# Late competence development protein ComFB: review of an antibody Fv interface

The target is late competence development protein ComFB from Thiomicrospira; the sequence may be one domain of it.

Target sequence: MAFDAIQNYYEKLVFDEIVQHYWTHELSEDELEDIACIALNTMSPRYIRHHVDLCFFMSQEERNRMVDEVKIAVAFAYKKVFS

Starting Fv, VH and VL, each numbered sequentially along its chain: VH: QVQLQESGPGLVKPSETLSLTCTVSGGSVSSSKHYWGWIRQPPGKGLEWIGSIRYGEKPDYNPSLKSRVTISVDTSKNQFSLKMNSMTAADTAVYYCARQLQIKGPFSFRLYLVALTYWGQGTLVTVSS VL: QSALTQPPSVSGAPGQRVAISCTGSSANIGESAYVHWYQQLPRTAPKLLIYGNKNRPSGVPDRFSGSQSGTSASLVITGLQPEDEADYFCQSWDINLNSVVFGTGTKVTVL

Predicted starting complex, target first:
């Protein structure tokens, strides 16, 4: 399907951030999903077409800025879920 | 801290069924946060995942073993178990139980995190007549 | 049947750096999968050493580091110590098999 190739790259980065920095918090699936939804809704989506757009249209500097933005968004989302 | 201990026979005759139990302490087998897995290691060889279960759900099994494996949970004893039918000499191995963290990430990225966070000490099972 | 490929052994003197490769496919290593590493000391159970490609659990020395690029992952041990002599296994999930897959294992020898 054509739309199967369209991906919001922030979904991957949010999941990576949770794995990297929230592993020891032992989140439930519901908590993880709530955190992910809140974080994703605080950022403008960055849609890519599969691996091709990542290599061709996104510099390392842009990827680093997105990672920094995700750290802030996930920290905000975590506080909101556990407040 | 979570601790895991395998128990069961160390010797099984060819064609018979292996039955192992893992006792969990410092945690609950009925937790919705964790999966409970079985892994084996033939002497001097590598690791092979057998399968895992989250309480209330159907188990996941290694496709190569699926036809002869059953994993189940006993919440009253805080245990989970492995049954493996039709044992042969090739099934001689150290069998480990483990707590498995399993999180399905975004499907569009096909992300799936599965890690074995705590392991039991292992129990040697020898298949011999 | 499907396993991640590791060298059978690597060696180094105390204080040296050793690296262990783990090679898979797009179904089990890559941007879509996480690689974990386990240390198995002689006659003991495996212990989680690195999770999520590069993260160390509490109690794992920072001389152990992990990385992933393409369909390969790497475990690096700097400042090699005699107690690091063990077997090391990588592990991921294979989305096509719907199964955990382990690497073939690497014996680290400290000279």
């Amino acid at each position: 399907m054509a739309f199967d190739a369209i991906q919001n790259y922030y979904e991957k980065l949010v999941f990576d951030e949770i794995v990297q920095h929230y592993w020891t918090h032992e989140l439930s699936e519901d908590e993880l999903e709530d955190i992910a939804c809140i974080a994703l809704n605080t950022m403008s989506p960055r849609y890519i077409r599969h691996h091709v757009d990542l290599c061709f249209f996104m510099s390392q500097e842009e990827r680093n800025r997105m990672v920094d933005e995700v750290k802030i968004a996930v920290a905000f989302a975590y506080k909101k879920v556990f407040s | 801290q979570v601790q895991l201990q395998e128990s069961g026979p160390g010797l099984v005759k060819p064609s018979e069924t292996l039955s192992l139990t893992c006792t969990v302490s410092g945690g609950s087998v009925s937790s919705s946060k964790h999966y409970w897995g079985w892994i084996r290691q033939p002497p001097g060889k590598g690791l092979e995942w057998i399968g895992s279960i989250r309480y209330g759900e159907k188990p996941d099994y290694n496709p190569s073993l699926k036809s002869r494996v059953t994993i189940s949970v006993d919440t009253s004893k805080n245990q989970f178990s492995l049954k493996m039918n039709s044992m042969t000499a090739a099934d001689t191995a150290v069998y480990y139980c483990a707590r498995q963290l399993q999180i399905k990430g975004p499907f569009s990225f096909r992300l799936y995190l599965v890690a074995l966070t705590y392991w039991g000490q292992g129990t040697l099972v020898t298949v011999s007549s | 049947q499907s396993a991640l490929t590791q060298p059978p052994s690597v060696s180094g003197a105390p204080g040296q750096r050793v690296a262990i490769s783990c090679t898979g496919s797009s179904a089990n290593i890559g941007e879509s999968a996480y690689v974990h590493w386990y240390q198995q000391l002689p006659r003991t159970a495996p212990k989680l050493l690195i999770y999520g490609n590069k993260n160390r659990p509490s109690g794992v020395p920072d001389r152990f580091s992990g990385s992933q690029s393409g369909t390969s992952a790497s475990l690096v041990i700097t400042g090699l110590q005699p107690e690091d002599e063990a077997d090391y296994f990588c592990q991921s999930w294979d989305i096509n098999l719907n199964s955990v897959v382990f690497g073939t294992g690497t014996k680290v020898t400290v000279l």

The structures here are computer models, and the binding effects are predictions made by scoring those modelled interfaces; nothing was measured.

## VH L101->R

The first candidate changes one residue in CDR-H3. In the parent, here the starting design, VH L101 packs against the target's W23 and makes no other contact. The candidate ranks higher and becomes the new parent. VH R101 still lies against W23, but it also reaches E26 and hydrogen-bonds to the backbone of L27. A likely reason is charge: arginine is positive and E26 is negative, whereas leucine could offer only apolar contact.

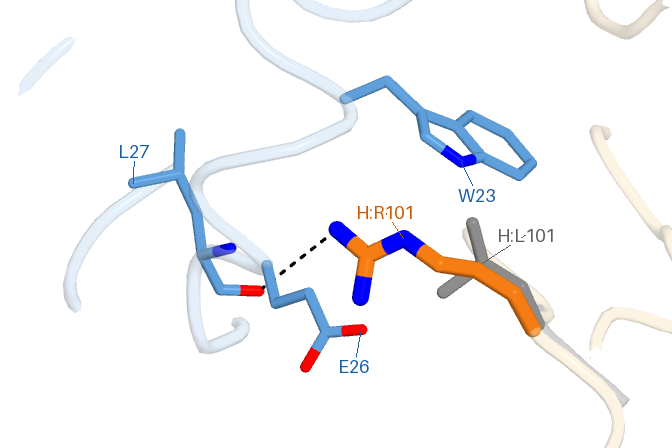
Close-up of VH L101->R beside target residues W23, E26 and L27, with the old side chain gray, the new one orange and the target blue. Only one of the repeated predictions is pictured each time, with dashes for its possible hydrogen bonds; the text goes by what most predictions agree on, which may be fewer bonds.

## VH F109->Q with VL Y51->I

VH F109, in CDR-H3, packs on the target's Q7, N8, Y9, K12 and I48. VL Y51, a framework residue beside CDR-L2, packs on W23. With both mutations, predicted affinity is lower, and the parent stays. VH Q109 has no steady contact, while VL I51 keeps W23. The neighbouring VH S108 also loses its backbone hydrogen bond to Q7. Losing the broad phenylalanine contact may be part of the cause, but the two mutations cannot be separated.

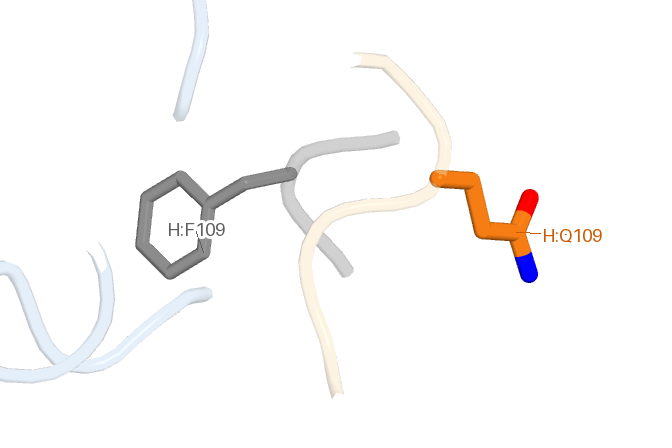
Close-up of VH F109->Q, with the old binder laid onto the new pose and no target residue close enough to be drawn.

## VH F109->K with VH L111->F

The same F109 changes again, this time to lysine, alongside a second CDR-H3 mutation. VH L111 packs on the target's K12 and F15. This pair ranks higher than the parent and replaces it. VH K109 makes no steady contact, and the S108 backbone bond to Q7 is again missing. VH F111 holds both K12 and F15, VH F107 now touches E11, and VL Y51 adds V19 to W23. The larger aromatic surface at 111 may offset what 109 gives up, though the pair was tested only together.

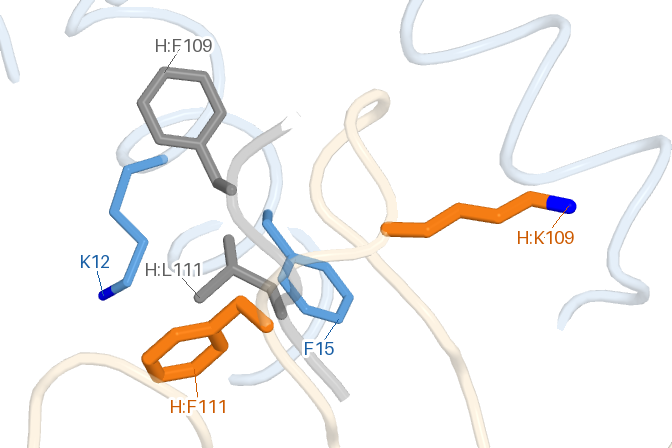
Close-up of VH F109->K and L111->F near target residues K12 and F15, with the old binder laid onto the new pose.

## VH H34->F with VH R110->P

VH H34, in CDR-H1, only grazes the target's E26, and VH R110, in CDR-H3, has no steady contact. Changing both gives higher predicted affinity, so this candidate is carried forward. VH F34 now packs against E26, while P110 remains clear of the target. The fuller contact at 34 may help, but phenylalanine cannot answer the charge of E26, and the contacts do not show what proline contributes.

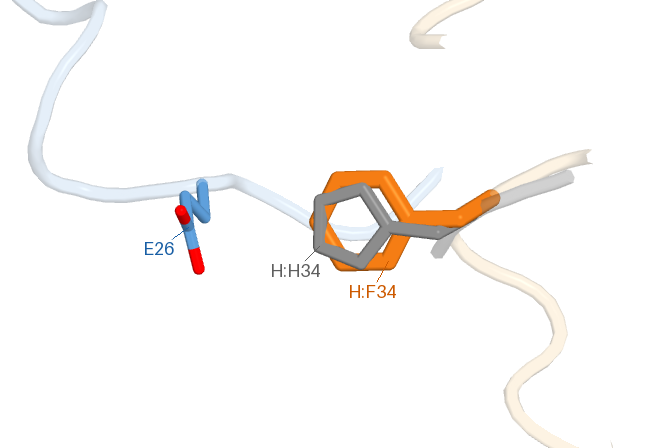
Close-up of VH H34->F beside target residue E26.

## VH P106->A with VH L113->R

Both residues sit in CDR-H3. VH P106 packs on the target's E11, and VH L113 packs on V19 and W23. The candidate ranks far lower, leaving the parent in place. The model does not settle on a reliable arrangement, so no new contacts can be described for either residue. Placing arginine's charge against apolar V19 and W23 is a plausible problem, but the loss of proline may contribute too.

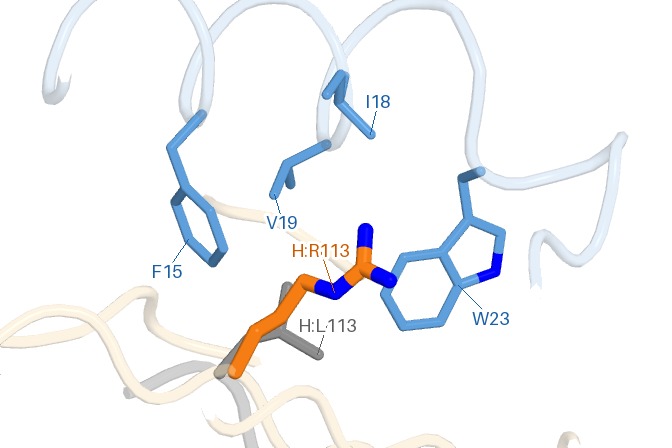
Close-up of VH L113->R near target residues F15, I18, V19 and W23.

## VL Y51->D

VL Y51 now packs on both V19 and W23 of the target, and here it changes alone. Predicted affinity is far lower, and the parent is kept. VL D51 hydrogen-bonds to W23 but no longer packs on either residue. The whole binder shifts: VH F34 leaves E26, and VH S108 loses its backbone hydrogen bond to E11. A small, charged side chain probably cannot replace tyrosine's aromatic surface here.

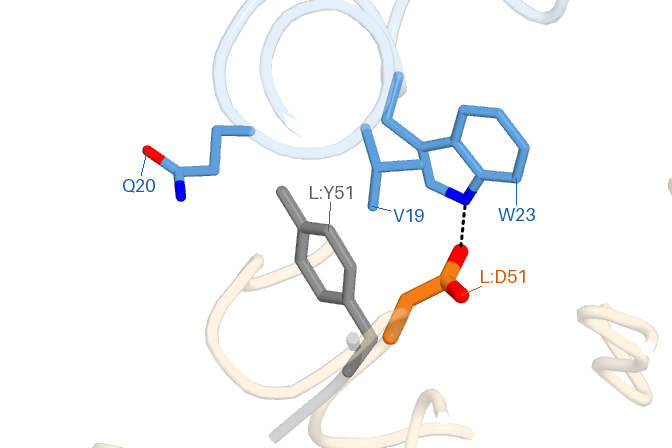
Close-up of VL Y51->D near target residues V19, Q20 and W23.

## VL Y51->Q

This candidate tests an uncharged polar residue at the same place, where tyrosine covers the target's V19 and W23. It, too, ranks far lower than the parent, which stands. VL Q51 both packs on and hydrogen-bonds to W23, yet its contact with V19 is gone. Removing the negative charge is therefore not enough, which suggests that the aromatic ring itself matters.

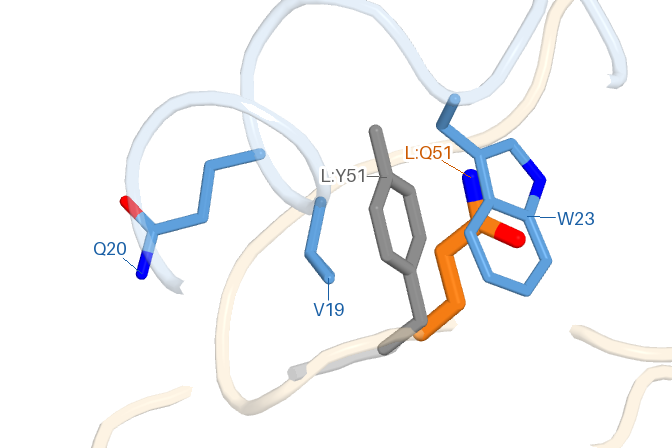
Close-up of VL Y51->Q near target residues V19, Q20 and W23.

## VH G105->E with VL Y51->S

VH G105, in CDR-H3, lightly brushes the target's F15, and VL Y51 again covers V19 and W23. Together the mutations bring a large drop in predicted affinity, and the parent is unchanged. VH E105 packs on F15, VL S51 touches only W23, and VH T117 lets go of W23. Serine's small size fits the pattern at 51, but the glutamate may also do harm.

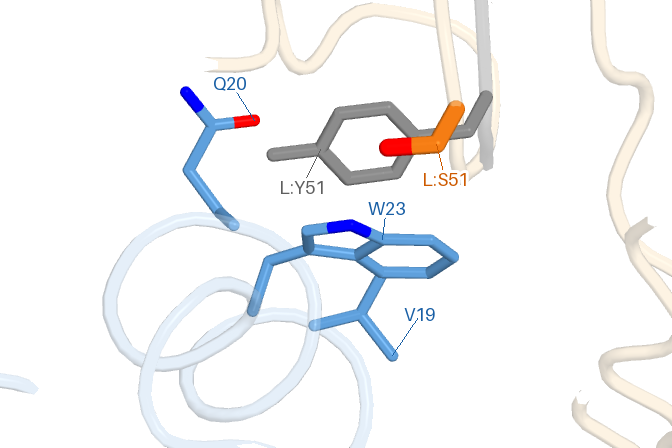
Close-up of VL Y51->S near target residues V19, Q20 and W23.

## VH F111->W with VL G52->S

VH F111 packs on the target's K12 and F15, while VL G52, in CDR-L2, comes only marginally close to V19. The candidate ranks far lower and is not carried forward. VH W111 retains both contacts, and VL S52 sits loosely near V19, Q20 and W23. Elsewhere, VH S108 loses its backbone bond to E11, VH K109 leaves H50, and VL Y51 leaves V19. The bulkier side chains may disturb these neighbours, but which one is responsible is unclear.

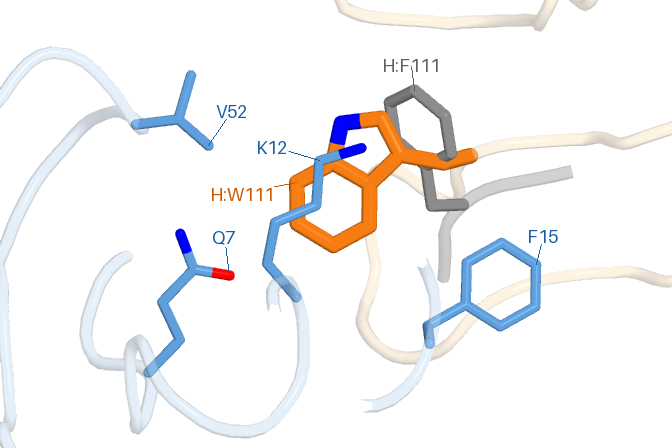
Close-up of VH F111->W near target residues Q7, K12, F15 and V52.

## VH F34->V with VH F111->V

Two phenylalanines become valine: VH F34, which packs on the target's E26, and VH F111, which packs on K12 and F15. Predicted affinity falls far below that of the parent, which remains. VH V34 has no steady contact, and V111 retains only a faint one with F15. Valine is smaller and lacks an aromatic ring, which probably explains the lost contact, though not how the penalty divides between the sites.

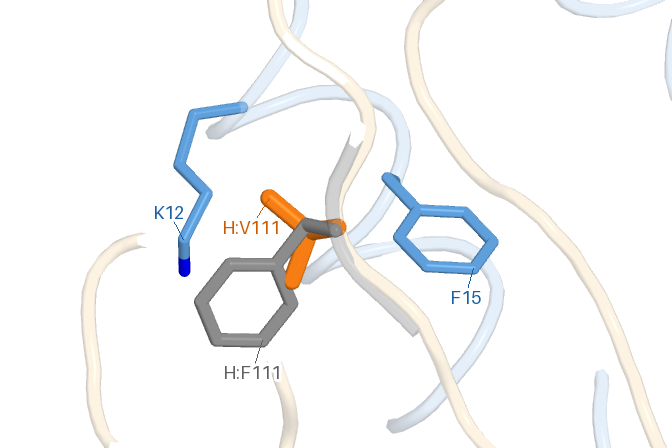
Close-up of VH F111->V near target residues K12 and F15.

## VH R54->Y with VH T117->W

VH R54, in CDR-H2, forms a salt bridge with the target's E29. VH T117, in CDR-H3, packs on W23. The double mutant ranks far lower, so the parent holds. VH Y54 makes no steady contact, whereas W117 packs on W23 and T24. Tyrosine has no positive charge to pair with E29, a likely part of the loss; the added contact from tryptophan does not make up for it.

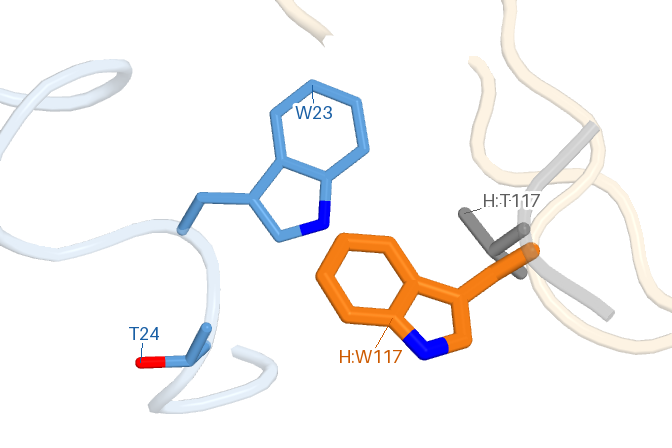
Close-up of VH T117->W beside target residues W23 and T24.

## VL Y34->Q

VL Y34, in CDR-L1, packs on the target's F15 and V19 and hydrogen-bonds to D16. Changed alone, it gives lower predicted affinity, and the parent stays. VL Q34 keeps F15 and the bond to D16 but loses V19, and VH F111 drops its contact with K12. Glutamine can supply polarity but not an aromatic surface, which may be what is missed.

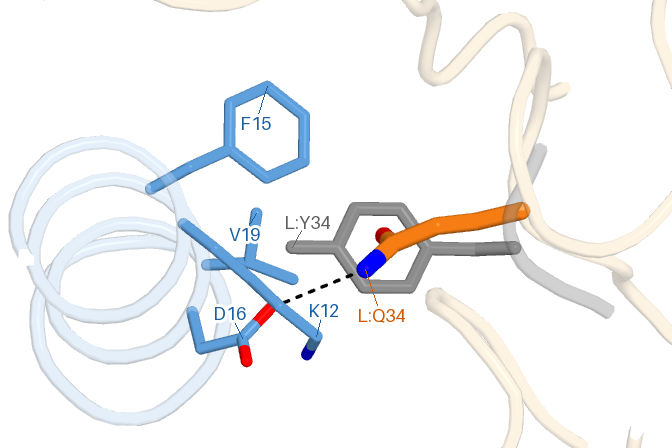
Close-up of VL Y34->Q near target residues K12, F15, D16 and V19.

## VH F34->R

Here arginine replaces VH F34, which packs on the target's E26. The candidate ranks lower than the parent and is set aside. VH R34 does pack on E26 and form a salt bridge with it, but VH K33 loses its hydrogen bond to the E26 backbone. With VH R99 already paired to E26 and R101 touching it, another positive charge may be redundant or crowd its neighbours.

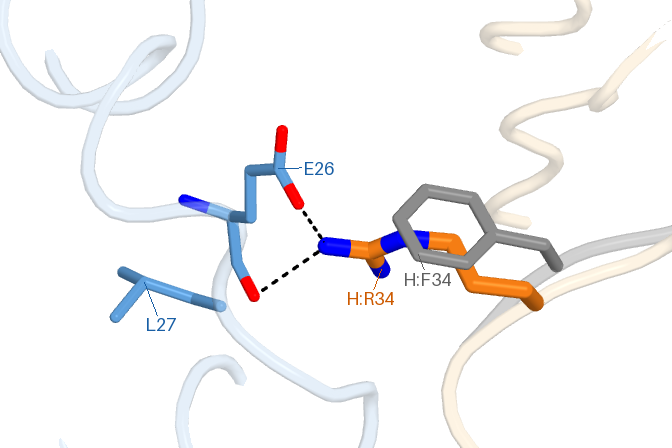
Close-up of VH F34->R near target residues E26 and L27.

## VH S108->G with VH A115->F

Both positions are in CDR-H3. VH S108 hydrogen-bonds to the target's E11 through its backbone and its side chain, and VH A115 lightly touches W23. Predicted affinity is far lower with the pair, and the parent is retained. VH G108 has no steady contact, F115 packs on W23, and T117 loses W23. Glycine has no side chain to bond with E11, a probable cost, though the new phenylalanine may also disturb the loop.

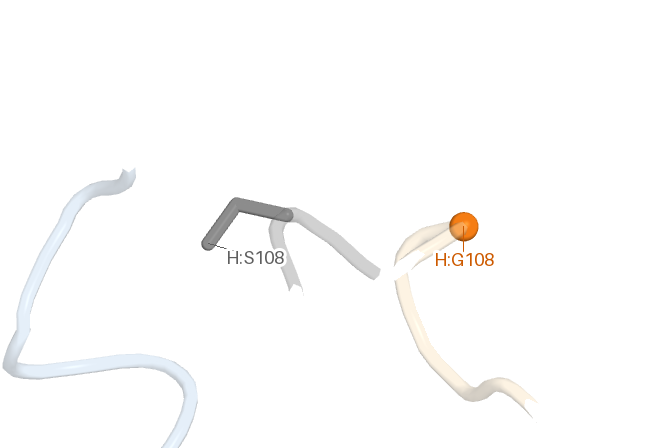
Close-up of VH S108->G, with the old binder laid onto the new pose and no target residue close enough to be drawn.

## VL Y34->L with VL Y51->D

Both light-chain tyrosines change. VL Y34 packs on the target's F15 and V19 and bonds to D16; VL Y51 packs on V19 and W23. The result ranks far lower, and the parent goes on. VL L34 packs on V19 and W23 without the D16 bond, D51 holds W23, and the binder shifts. Aspartate at 51 was already costly alone, so the share due to leucine, which cannot hydrogen-bond through its side chain, is unknown.

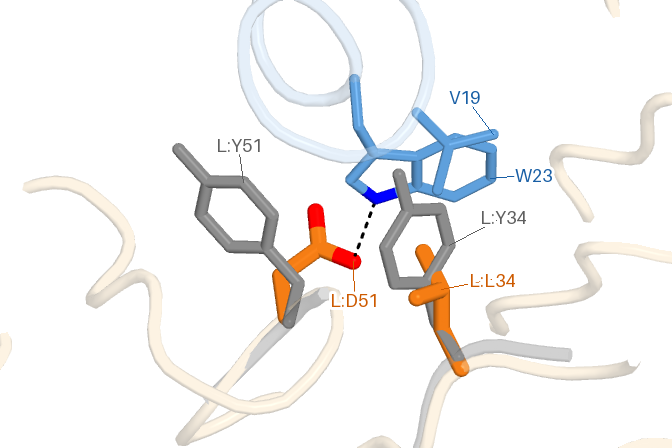
Close-up of VL Y34->L and Y51->D near target residues V19 and W23, with the old binder laid onto the new pose.

## VH K109->R with VL Y34->S

VH K109 now packs on the target's H50, and VL Y34 keeps its contacts with F15, V19 and D16. Changing both yields lower predicted affinity, so neither is adopted. VH R109 stays on H50 and gains a hydrogen bond to Q7, but VL S34 has no steady contact. Serine is probably too small to replace tyrosine, and the gain at 109 does not compensate.

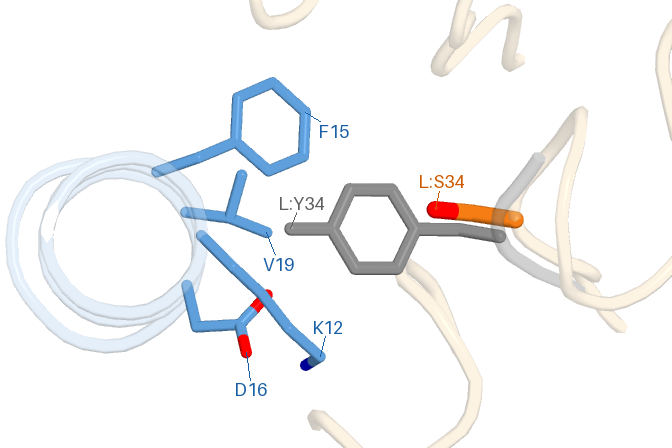
Close-up of VL Y34->S near target residues K12, F15, D16 and V19.

## VH P106->I with VH F111->Q

VH P106 packs on the target's E11, and VH F111 packs on K12 and F15. This candidate ranks lower, and the parent remains. VH I106 moves to E33, while Q111 keeps F15 but not K12. The loss of aromatic surface at 111 is a reasonable suspect, but the changed contact at 106 could matter as well.

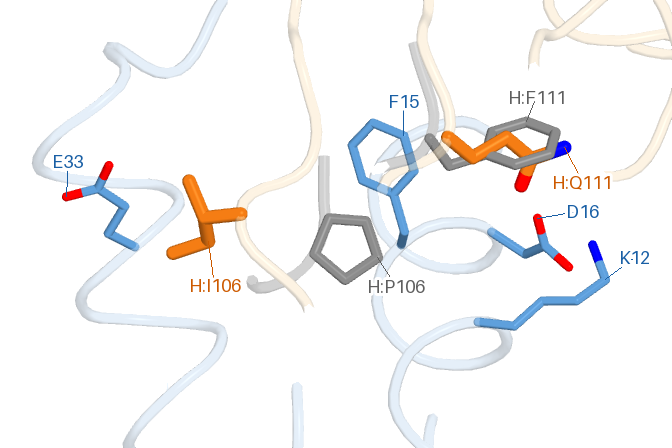
Close-up of VH P106->I and F111->Q near target residues K12, F15, D16 and E33, with the old binder laid onto the new pose.

## The best design

The overall best is the parent that emerged from VH H34->F with R110->P. It carries VH F34, R101, K109, P110 and F111 on an unchanged VL, and it ranks far higher than the starting design.

Best design, VH and VL: VH: QVQLQESGPGLVKPSETLSLTCTVSGGSVSSSKFYWGWIRQPPGKGLEWIGSIRYGEKPDYNPSLKSRVTISVDTSKNQFSLKMNSMTAADTAVYYCARQRQIKGPFSKPFYLVALTYWGQGTLVTVSS VL: QSALTQPPSVSGAPGQRVAISCTGSSANIGESAYVHWYQQLPRTAPKLLIYGNKNRPSGVPDRFSGSQSGTSASLVITGLQPEDEADYFCQSWDINLNSVVFGTGTKVTVL

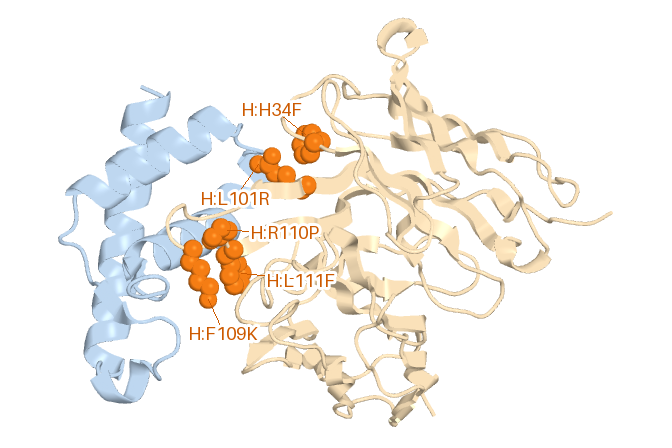
The whole final complex, with the target pale blue, the binder pale orange and the side chains that differ from the start as orange spheres.

## What this target wants from a binder

The predictions favor aromatic side chains over the target's apolar patch of F15, V19 and W23. VL Y51 is the clearest case: aspartate and glutamine each cost much on their own, and isoleucine and serine also ranked lower in pairs. VL Y34 combines aromatic packing with a bond to D16. Glutamine alone ranked lower there, as did pairs containing leucine or serine. Phenylalanine is the best residue seen at VH 111; tryptophan, valine and glutamine all ranked lower, though always with a partner mutation.

The acidic residues call for positive charge in particular places. VH R101 is supported by a single mutation, reaching E26 while still covering W23. VH R99 pairs with E26 and R54 with E29, although R54 was tested only alongside another change. More charge is not always better: at VH 34, phenylalanine is favored over arginine.

VH S108, bonded to E11, and VH L113, against V19 and W23, look worth keeping, as does VH P106, but their evidence comes from pairs. VH 109 is more tolerant: lysine was accepted with F111, despite losing the original phenylalanine's contacts.

The predictions therefore favor avoiding small or polar replacements for the light-chain tyrosines, and being wary of charge at VH 113 and extra bulk in CDR-H3. A new contact alone is a poor guide, since several candidates gained one and still ranked lower.